The target is a nuclear transport factor 2 family protein.

Target sequence: MDESHCRHLIEHYLQAYNRFDIDAMLAVLAHNVRFENHSGGQLTMVTEGIDAFGELARQSAPLFREREQRLLELIFKDGVVLASIGWRGVFAQDIPDGPGAGTELALQGHSEFAFEDGRIVRIVDRS

Starting antibody Fv, numbered sequentially along each chain: VH: QVQLVQSGAEVKKPGASVKVSCKASGYTLTNFNINWVRQAPGQGLEWMGWILRKDGETDYAQKVQGRVTMTADTSTSTAYMDLRSLRSDDTAVYYCARLASPRFWILGGVWGQGTTVTVSS VL: DIVMTQTPLSLSVTPGQPASISCKSSQSLLDSAGNSSLYWYLQKPGQPPQLLIYEGSNRASGVPDRFSGSGSGTDFTLKISRVEAEDVGIYYCMQRLQTPYTFGQGTKVEIK

Folding the sequences together gives this model.
Amino acid sequence: MDESHCRHLIEHYLQAYNRFDIDAMLAVLAHNVRFENHSGGQLTMVTEGIDAFGELARQSAPLFREREQRLLELIFKDGVVLASIGWRGVFAQDIPDGPGAGTELALQGHSEFAFEDGRIVRIVDRS
Amino acid sequence: QVQLVQSGAEVKKPGASVKVSCKASGYTLTNFNINWVRQAPGQGLEWMGWILRKDGETDYAQKVQGRVTMTADTSTSTAYMDLRSLRSDDTAVYYCARLASPRFWILGGVWGQGTTVTVSS
Amino acid sequence: DIVMTQTPLSLSVTPGQPASISCKSSQSLLDSAGNSSLYWYLQKPGQPPQLLIYEGSNRASGVPDRFSGSGSGTDFTLKISRVEAEDVGIYYCMQRLQTPYTFGQGTKVEIK
């Protein structure tokens, strides 16, 4: 799959995230998509399959009043794409052991995307 | 509401084992690592390890390596900590916890109420 | 293992007076994104720990603004601008940069 197509899928996915459109996010994912989250080098969260990822996405979305994954840079290497992400969120509610309602956070992180049959098959978020 | 509810207090003799349960409600347990932290009477907090998914993504503290097994049952949304070859210095309150990560997919943290394990002859 | 050292181990404070607790790590707690992987907890008698400060300086939800965290790298401070009776308990710093996750020894805060 060429770089233009990879970029398009990633941009579609990120734009859908930013507008809270879960169905649009899922539309570019393989049914067997694997999602991982790494914080401080530690694996902290995993979903296997599109249904589990969709469940995560739907649980997460109502926590935010505003959210954005802003694409800063893409590096294409051997069918894998490494994205630098500027992330911003404003919380809709108090998060237990976390930010309070109305708090704005911003951070920079990275996402790795792998592709299969014209769809995203792996997402690895690192921050 | 997300909650972690732990099994009740245990009294054990040295050499026995104990299995503490931690039942999650309000979320899918296997999506997040569950941490186990213990606190001996009058002492500080000690991290024991975490489990992610039922099939063996684990990381154990060196002090308990070889004596602890952490597992999860997705059908019941329950995590378990099994500590074997108990010694008197294993007497502690044992907590399970989901530690919040303020990253792209922020979900809250939560601690179980604690399970007292007493090891005495 | 990252060693976390708290000072003092005990404080006796007159109500309304400030308190300050130091936490020092044996190595930098900066993660790859430049955030401090340092957390402050309060444990009240008979309760599990409750989070006060995440990532060095951010107050958790519901935490009064008299609590503040500061510091970076290896040196961190929790300040209580005016201690109240409800602030009694044991305060722990914790690092989550790498496993094993480790806590400071705890600082017991009491009212005179």
């Amino acid at each position: 799959m060429d770089e233009s197509h990879c970029r398009h899928l990633i941009e579609h996915y990120l734009q859908a995230y930013n507008r809270f459109d879960i169905d649009a996010m899922l539309a570019v994912l393989a049914h067997n998509v694997r999602f991982e989250n790494h914080s401080g080098g530690q694996l902290t969260m995993v979903t296997e399959g599109i249904d589990a990822f969709g469940e995560l996405a739907r649980q997460s979305a109502p926590l935010f009043r505003e959210r954005e994954q802003r694409l800063l840079e893409l590096i294409f290497k051997d069918g894998v794409v490494l994205a630098s992400i500027g992330w911003r969120g404003v919380f809709a509610q108090d998060i237990p052991d976390g930010p309070g309602a109305g708090t704005e956070l911003a951070l920079q992180g990275h996402s790795e995307f792998a592709f299969e049959d014209g769809r995203i098959v792996r997402i690895v978020d690192r921050s | 509401q997300v909650q972690l509810v732990q099994s009740g207090a245990e009294v054990k003799k040295p050499g026995a084992s104990v299995k503490v349960s931690c039942k999650a409600s309000g979320y899918t347990l296997t999506n997040f690592n569950i941490n186990w932290v213990r606190q001996a009477p009058g002492q500080g907090l000690e991290w024991m390890g975490w489990i992610l998914r039922k099939d063996g993504e684990t990381d154990y503290a060196q002090k308990v390596q070889g004596r602890v097994t952490m597992t999860a049952d997705t059908s019941t949304s329950t995590a378990y900590m099994d500590l074997r070859s108990l010694r008197s210095d294993d007497t502690a309150v044992y907590y399970c916890a989901r530690l919040a990560s303020p990253r792209f997919w922020i979900l809250g943290g939560v601690w179980g109420q604690g399970t007292t394990v007493t090891v005495s002859s | 293992d990252i060693v976390m050292t708290q000072t003092p181990l005990s404080l006796s404070v007159t109500p309304g007076q400030p308190a300050s607790i130091s936490c020092k790590s044996s190595q930098s707690l900066l993660d790859s994104a430049g955030n401090s992987s340092l957390y402050w907890y309060l444990q009240k008698p008979g309760q599990p720990p409750q989070l006060l400060i995440y990532e060095g300086s951010n107050r958790a939800s519901g935490v009064p603004d008299r609590f503040s965290g500061s510091g970076s790298g290896t040196d961190f401070t929790l300040k209580i601008s005016r201690v109240e009776a409800e602030d009694v308990g044991i305060y722990y710093c914790m690092q989550r940069l790498q496993t094993p996750y480790t806590f400071g020894q705890g600082t017991k805060v009491e009212i005179k």

All structures and binding effects here come from computation, not from experiment.

## Mutant 1

What do heavy-chain Y to F at position 27 and I to L at position 106 do together? Predicted binding is about the same, so the parent sequence stays. F27 only grazes target Q59. L106 keeps isoleucine's contacts with target F64, F91 and P99 and adds I95, suggesting that this nonpolar patch accepts either shape.

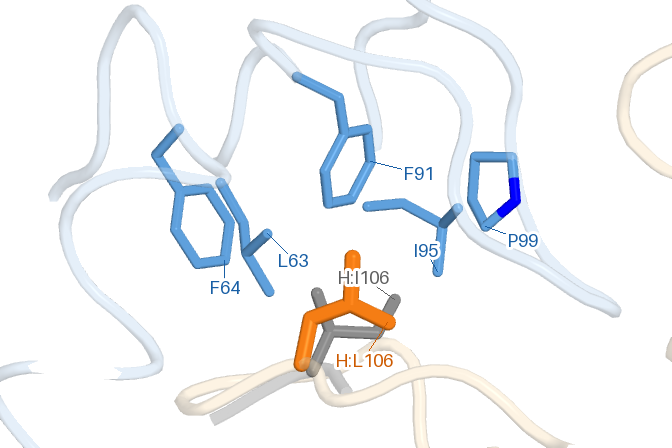
Heavy-chain I to L at position 106, with the old side chain gray, the new one orange and target L63, F64, F91, I95 and P99 blue. Each close-up shows one of several predicted models, with close polar atoms joined by dashes; only those that persist from model to model count as bonds in the text.

## Mutant 2

How do heavy-chain N to S at position 33 and K to L at position 54 fare? They are predicted to boost binding, and this mutant becomes the parent sequence. S33 keeps the backbone pairing with target T44 and adds a hydrogen bond to Q42, which heavy-chain N35 and W50 now also reach. L54 rests against target V46, T47 and E48, where lysine has no lasting contact. Either replacement could account for the gain.

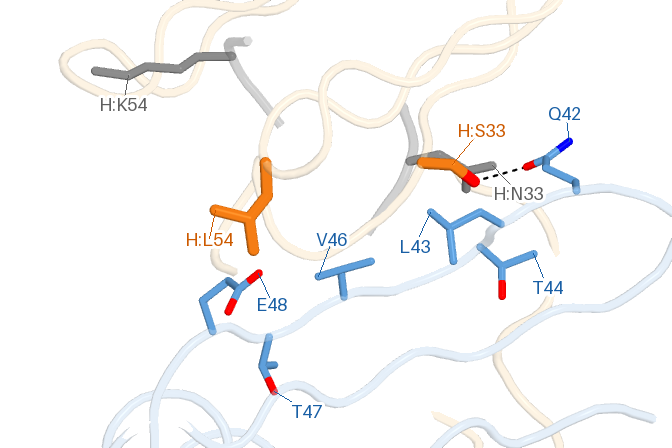
Heavy-chain N to S at position 33 and K to L at position 54, with target Q42, L43, T44, V46, T47 and E48.

## Mutant 3

What follows from heavy-chain S to D at position 101? Predicted binding is weaker, and serine stays. Here serine has no steady partner, whereas aspartate hydrogen-bonds to target N37, S39 and T44. These neutral partners may not repay the cost of stripping water from a charged group.

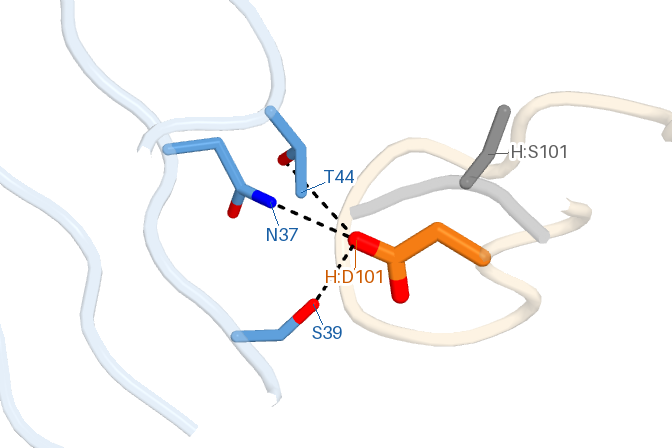
Heavy-chain S to D at position 101, with target N37, S39 and T44.

## Mutant 4

What about heavy-chain W to F at position 105? The result is a predicted gain, carried into the parent sequence. Phenylalanine occupies the same largely hydrophobic pocket, lined by target Y17, M25, F35, F53, L56, A57 and S60, but lacks tryptophan's hydrogen bond to D125. The backbone bond to target S60 passes to heavy-chain I106, and neighboring L107 now meets target L56. The smaller ring may let the loop settle more comfortably.

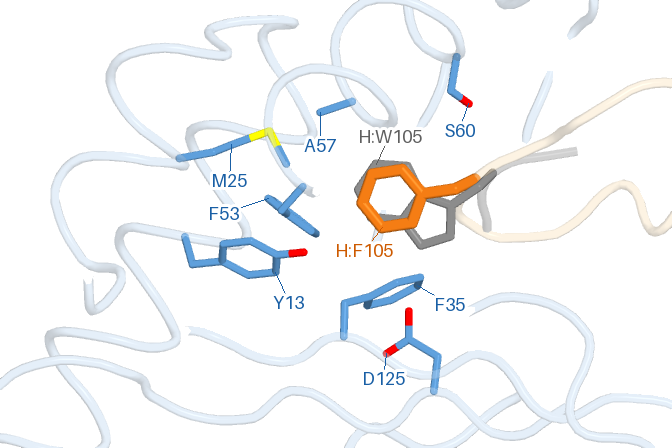
Heavy-chain W to F at position 105, with target Y13, M25, F35, F53, A57, S60 and D125.

## Mutant 5

With heavy-chain F105 in place, what does S to D at position 101 of that chain do? It is again predicted to diminish binding and is dropped. Serine's hydrogen bond to target S39, present in this parent sequence, gives way to bonds with N37 and T44. A loss in both backgrounds suggests that negative charge suits this site poorly.

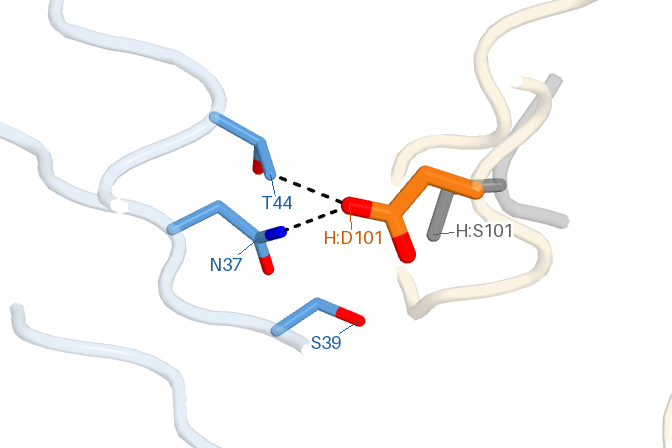
Heavy-chain S to D at position 101, beside target N37, S39 and T44.

## Mutant 6

How does light-chain Y to D at position 54 compare? Predicted binding is weaker, so the parent sequence stands. This framework tyrosine lies against target P99 and L105, while aspartate finds no lasting contact. A short, charged side chain probably cannot cover that nonpolar surface as a ring does.

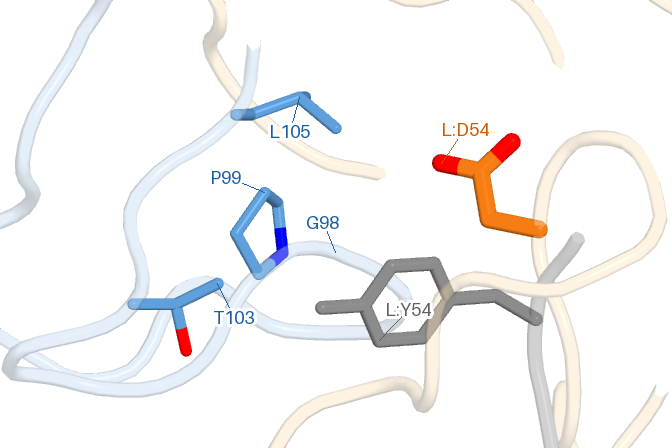
Light-chain Y to D at position 54, with target G98, P99, T103 and L105.

## Mutant 7

What comes of pairing heavy-chain T to H at position 28 with light-chain R to N at position 96? The pair gives a predicted loss, and neither is kept. Threonine hydrogen-bonds to target E55, which histidine merely brushes. Light-chain position 96 stays at the fringe, near target G40. The missing bond may matter, but the replacements' effects cannot be separated.

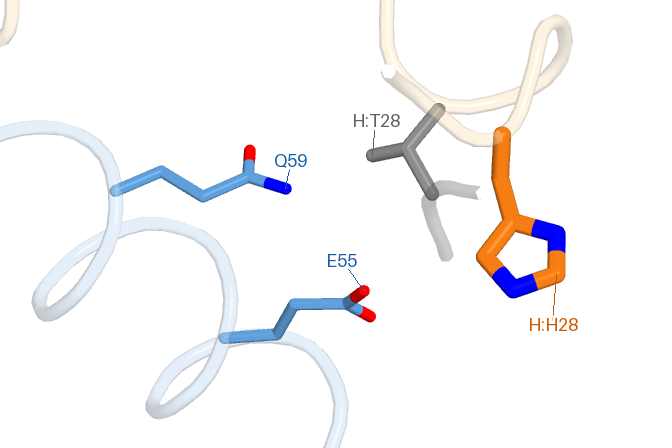
Heavy-chain T to H at position 28, with target E55 and Q59.

## Mutant 8

What happens with heavy-chain S to G at position 33? Predicted binding is much weaker, and serine remains. Glycine preserves the backbone pairing with target T44 but loses the packing against it and the hydrogen bond to target Q42. Having no side chain may also make the loop too flexible.

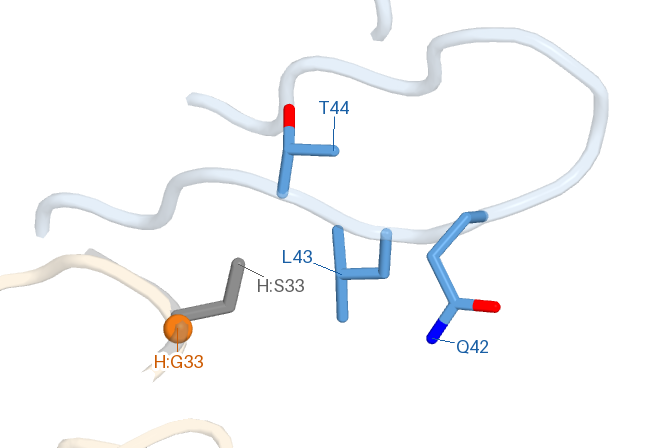
Heavy-chain S to G at position 33, with target Q42, L43 and T44.

## Mutant 9

What is the effect of light-chain R to T at position 96? It brings a large predicted loss and is discarded. Both residues only skim target G40, so the local contacts do not explain the result. Elsewhere, heavy-chain T28 and L29 lose their hydrogen bonds to target E55, with no clear link to the replacement.

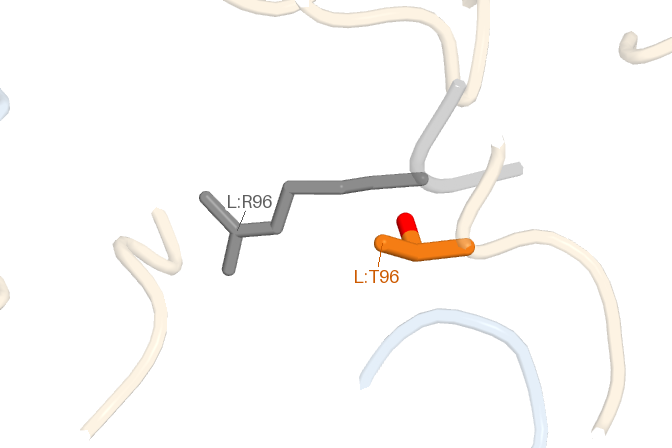
Light-chain R to T at position 96, with no target residue near enough to draw.

## Mutant 10

How do heavy-chain G to I at position 108 and light-chain S to D at position 61 perform? They are predicted to diminish binding sharply, leaving the parent sequence unchanged. I108 packs against target P96, which glycine hardly reaches. D61 keeps the backbone bond with target G98, but loses serine's bond to the I95 backbone and sits near the negatively charged target D94. Repulsion is a plausible cause, though the heavy-chain loop may also need glycine's flexibility.

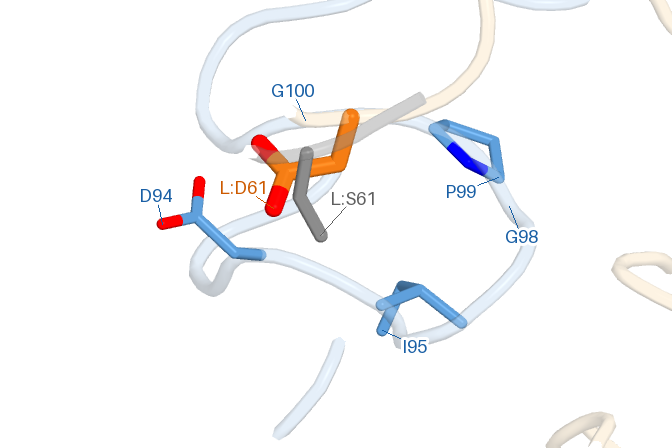
Light-chain S to D at position 61, with target D94, I95, G98, P99 and G100.

## Mutant 11

What does heavy-chain S to N at position 33, a return to the starting residue, do? Predicted binding is weaker, so serine is retained. Asparagine holds on to target T44, but the bond to target Q42 disappears, as do the contacts that heavy-chain N35 and W50 make with it. Taken with the glycine mutant, this suggests that serine can bond to Q42 while leaving room for its neighbors.

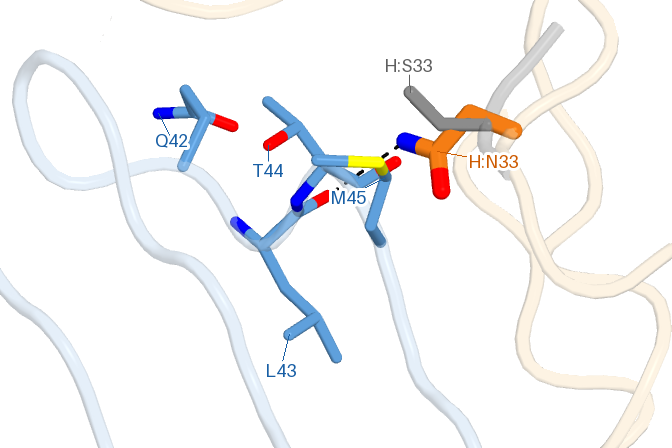
Heavy-chain S to N at position 33, with target Q42, L43, T44 and M45.

## Mutant 12

Where do heavy-chain Y to R at position 27 and P to N at position 102 lead? Predicted binding hardly changes, and the parent sequence stays. Position 27 gives up only a glancing contact with target E55. N102 still touches target P99 but loses proline's packing against F91 and L105. That packing may be dispensable, or other changes may offset its loss.

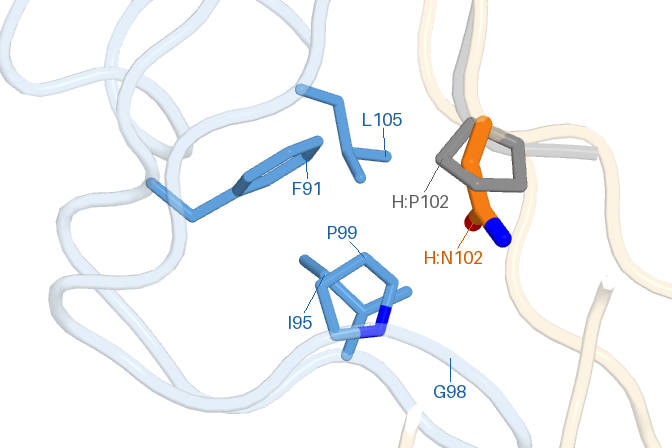
Heavy-chain P to N at position 102, with target F91, I95, G98, P99 and L105.

## Mutant 13

What results from heavy-chain L to Y at position 29 with F to L at position 105? The predicted loss is large, and both are dropped. Y29 still meets target A52 but loses leucine's contacts with E55. Of the pocket that phenylalanine fills, L105 reaches only target F35 and L56. An underfilled pocket is a likely cause, although position 29 may contribute.

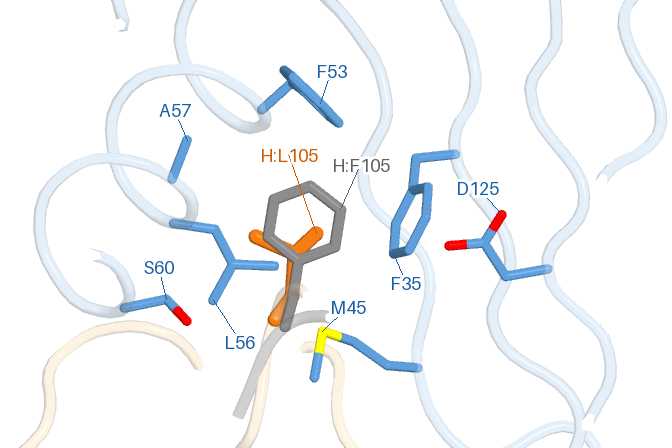
Heavy-chain F to L at position 105, with target F35, M45, F53, L56, A57, S60 and D125.

## Mutant 14

How does heavy-chain R to E at position 53 fare? Predicted binding is essentially unchanged, and arginine stays. Neither residue has a steady target contact, which probably explains why reversing the charge is tolerated. Heavy-chain T28 and L29 lose their bonds to target E55 here too, so losing those bonds need not weaken predicted binding.

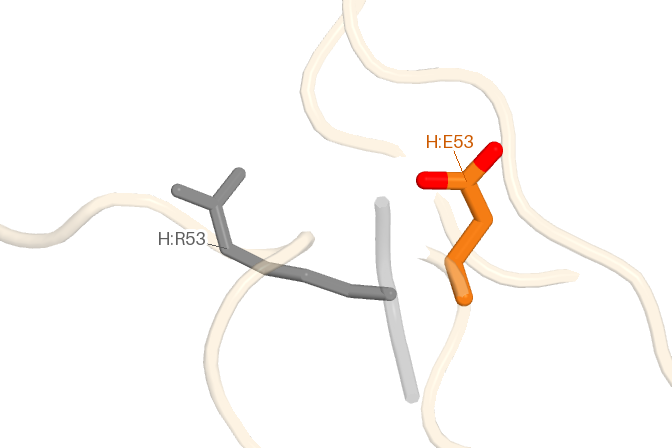
Heavy-chain R to E at position 53, with no target residue near enough to draw.

## What the predictions favor

The best design is mutant 4, which carries heavy-chain N to S at position 33, K to L at position 54 and W to F at position 105. Its predicted binding is much stronger than that of the start, and its interface is modelled with confidence.

Final sequence: VH: QVQLVQSGAEVKKPGASVKVSCKASGYTLTNFSINWVRQAPGQGLEWMGWILRLDGETDYAQKVQGRVTMTADTSTSTAYMDLRSLRSDDTAVYYCARLASPRFFILGGVWGQGTTVTVSS VL: DIVMTQTPLSLSVTPGQPASISCKSSQSLLDSAGNSSLYWYLQKPGQPPQLLIYEGSNRASGVPDRFSGSGSGTDFTLKISRVEAEDVGIYYCMQRLQTPYTFGQGTKVEIK

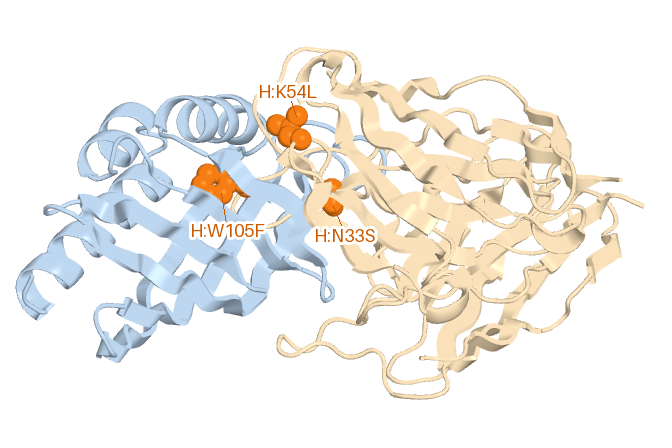
The whole final complex, with the target pale blue, the binder pale orange and side chains that differ from the start as orange spheres.

The predictions favor a hydrophobic heavy-chain CDR3. Position 105 does best with phenylalanine among the residues tried, while F104, never replaced, lies against target Y17, I85 and W87. Position 106 appears to accept isoleucine or leucine. Heavy-chain N31 and S33 pair their backbones with the target strand at V46 and T44, and position 33 favors small, polar serine over glycine or asparagine. Heavy-chain L54 is never tested alone and has no steady contact in the final model, so its value is uncertain.

On the light chain, the predictions favor aromatic Y54 against target P99 and L105, probably a small neutral residue at position 61, and R96 for reasons the contacts leave open. They argue against aspartate at heavy-chain position 101 and light-chain position 54, and probably against negative charge beside target D94. Extra hydrogen bonds alone are a poor guide here: fit and suitable polarity appear to matter more.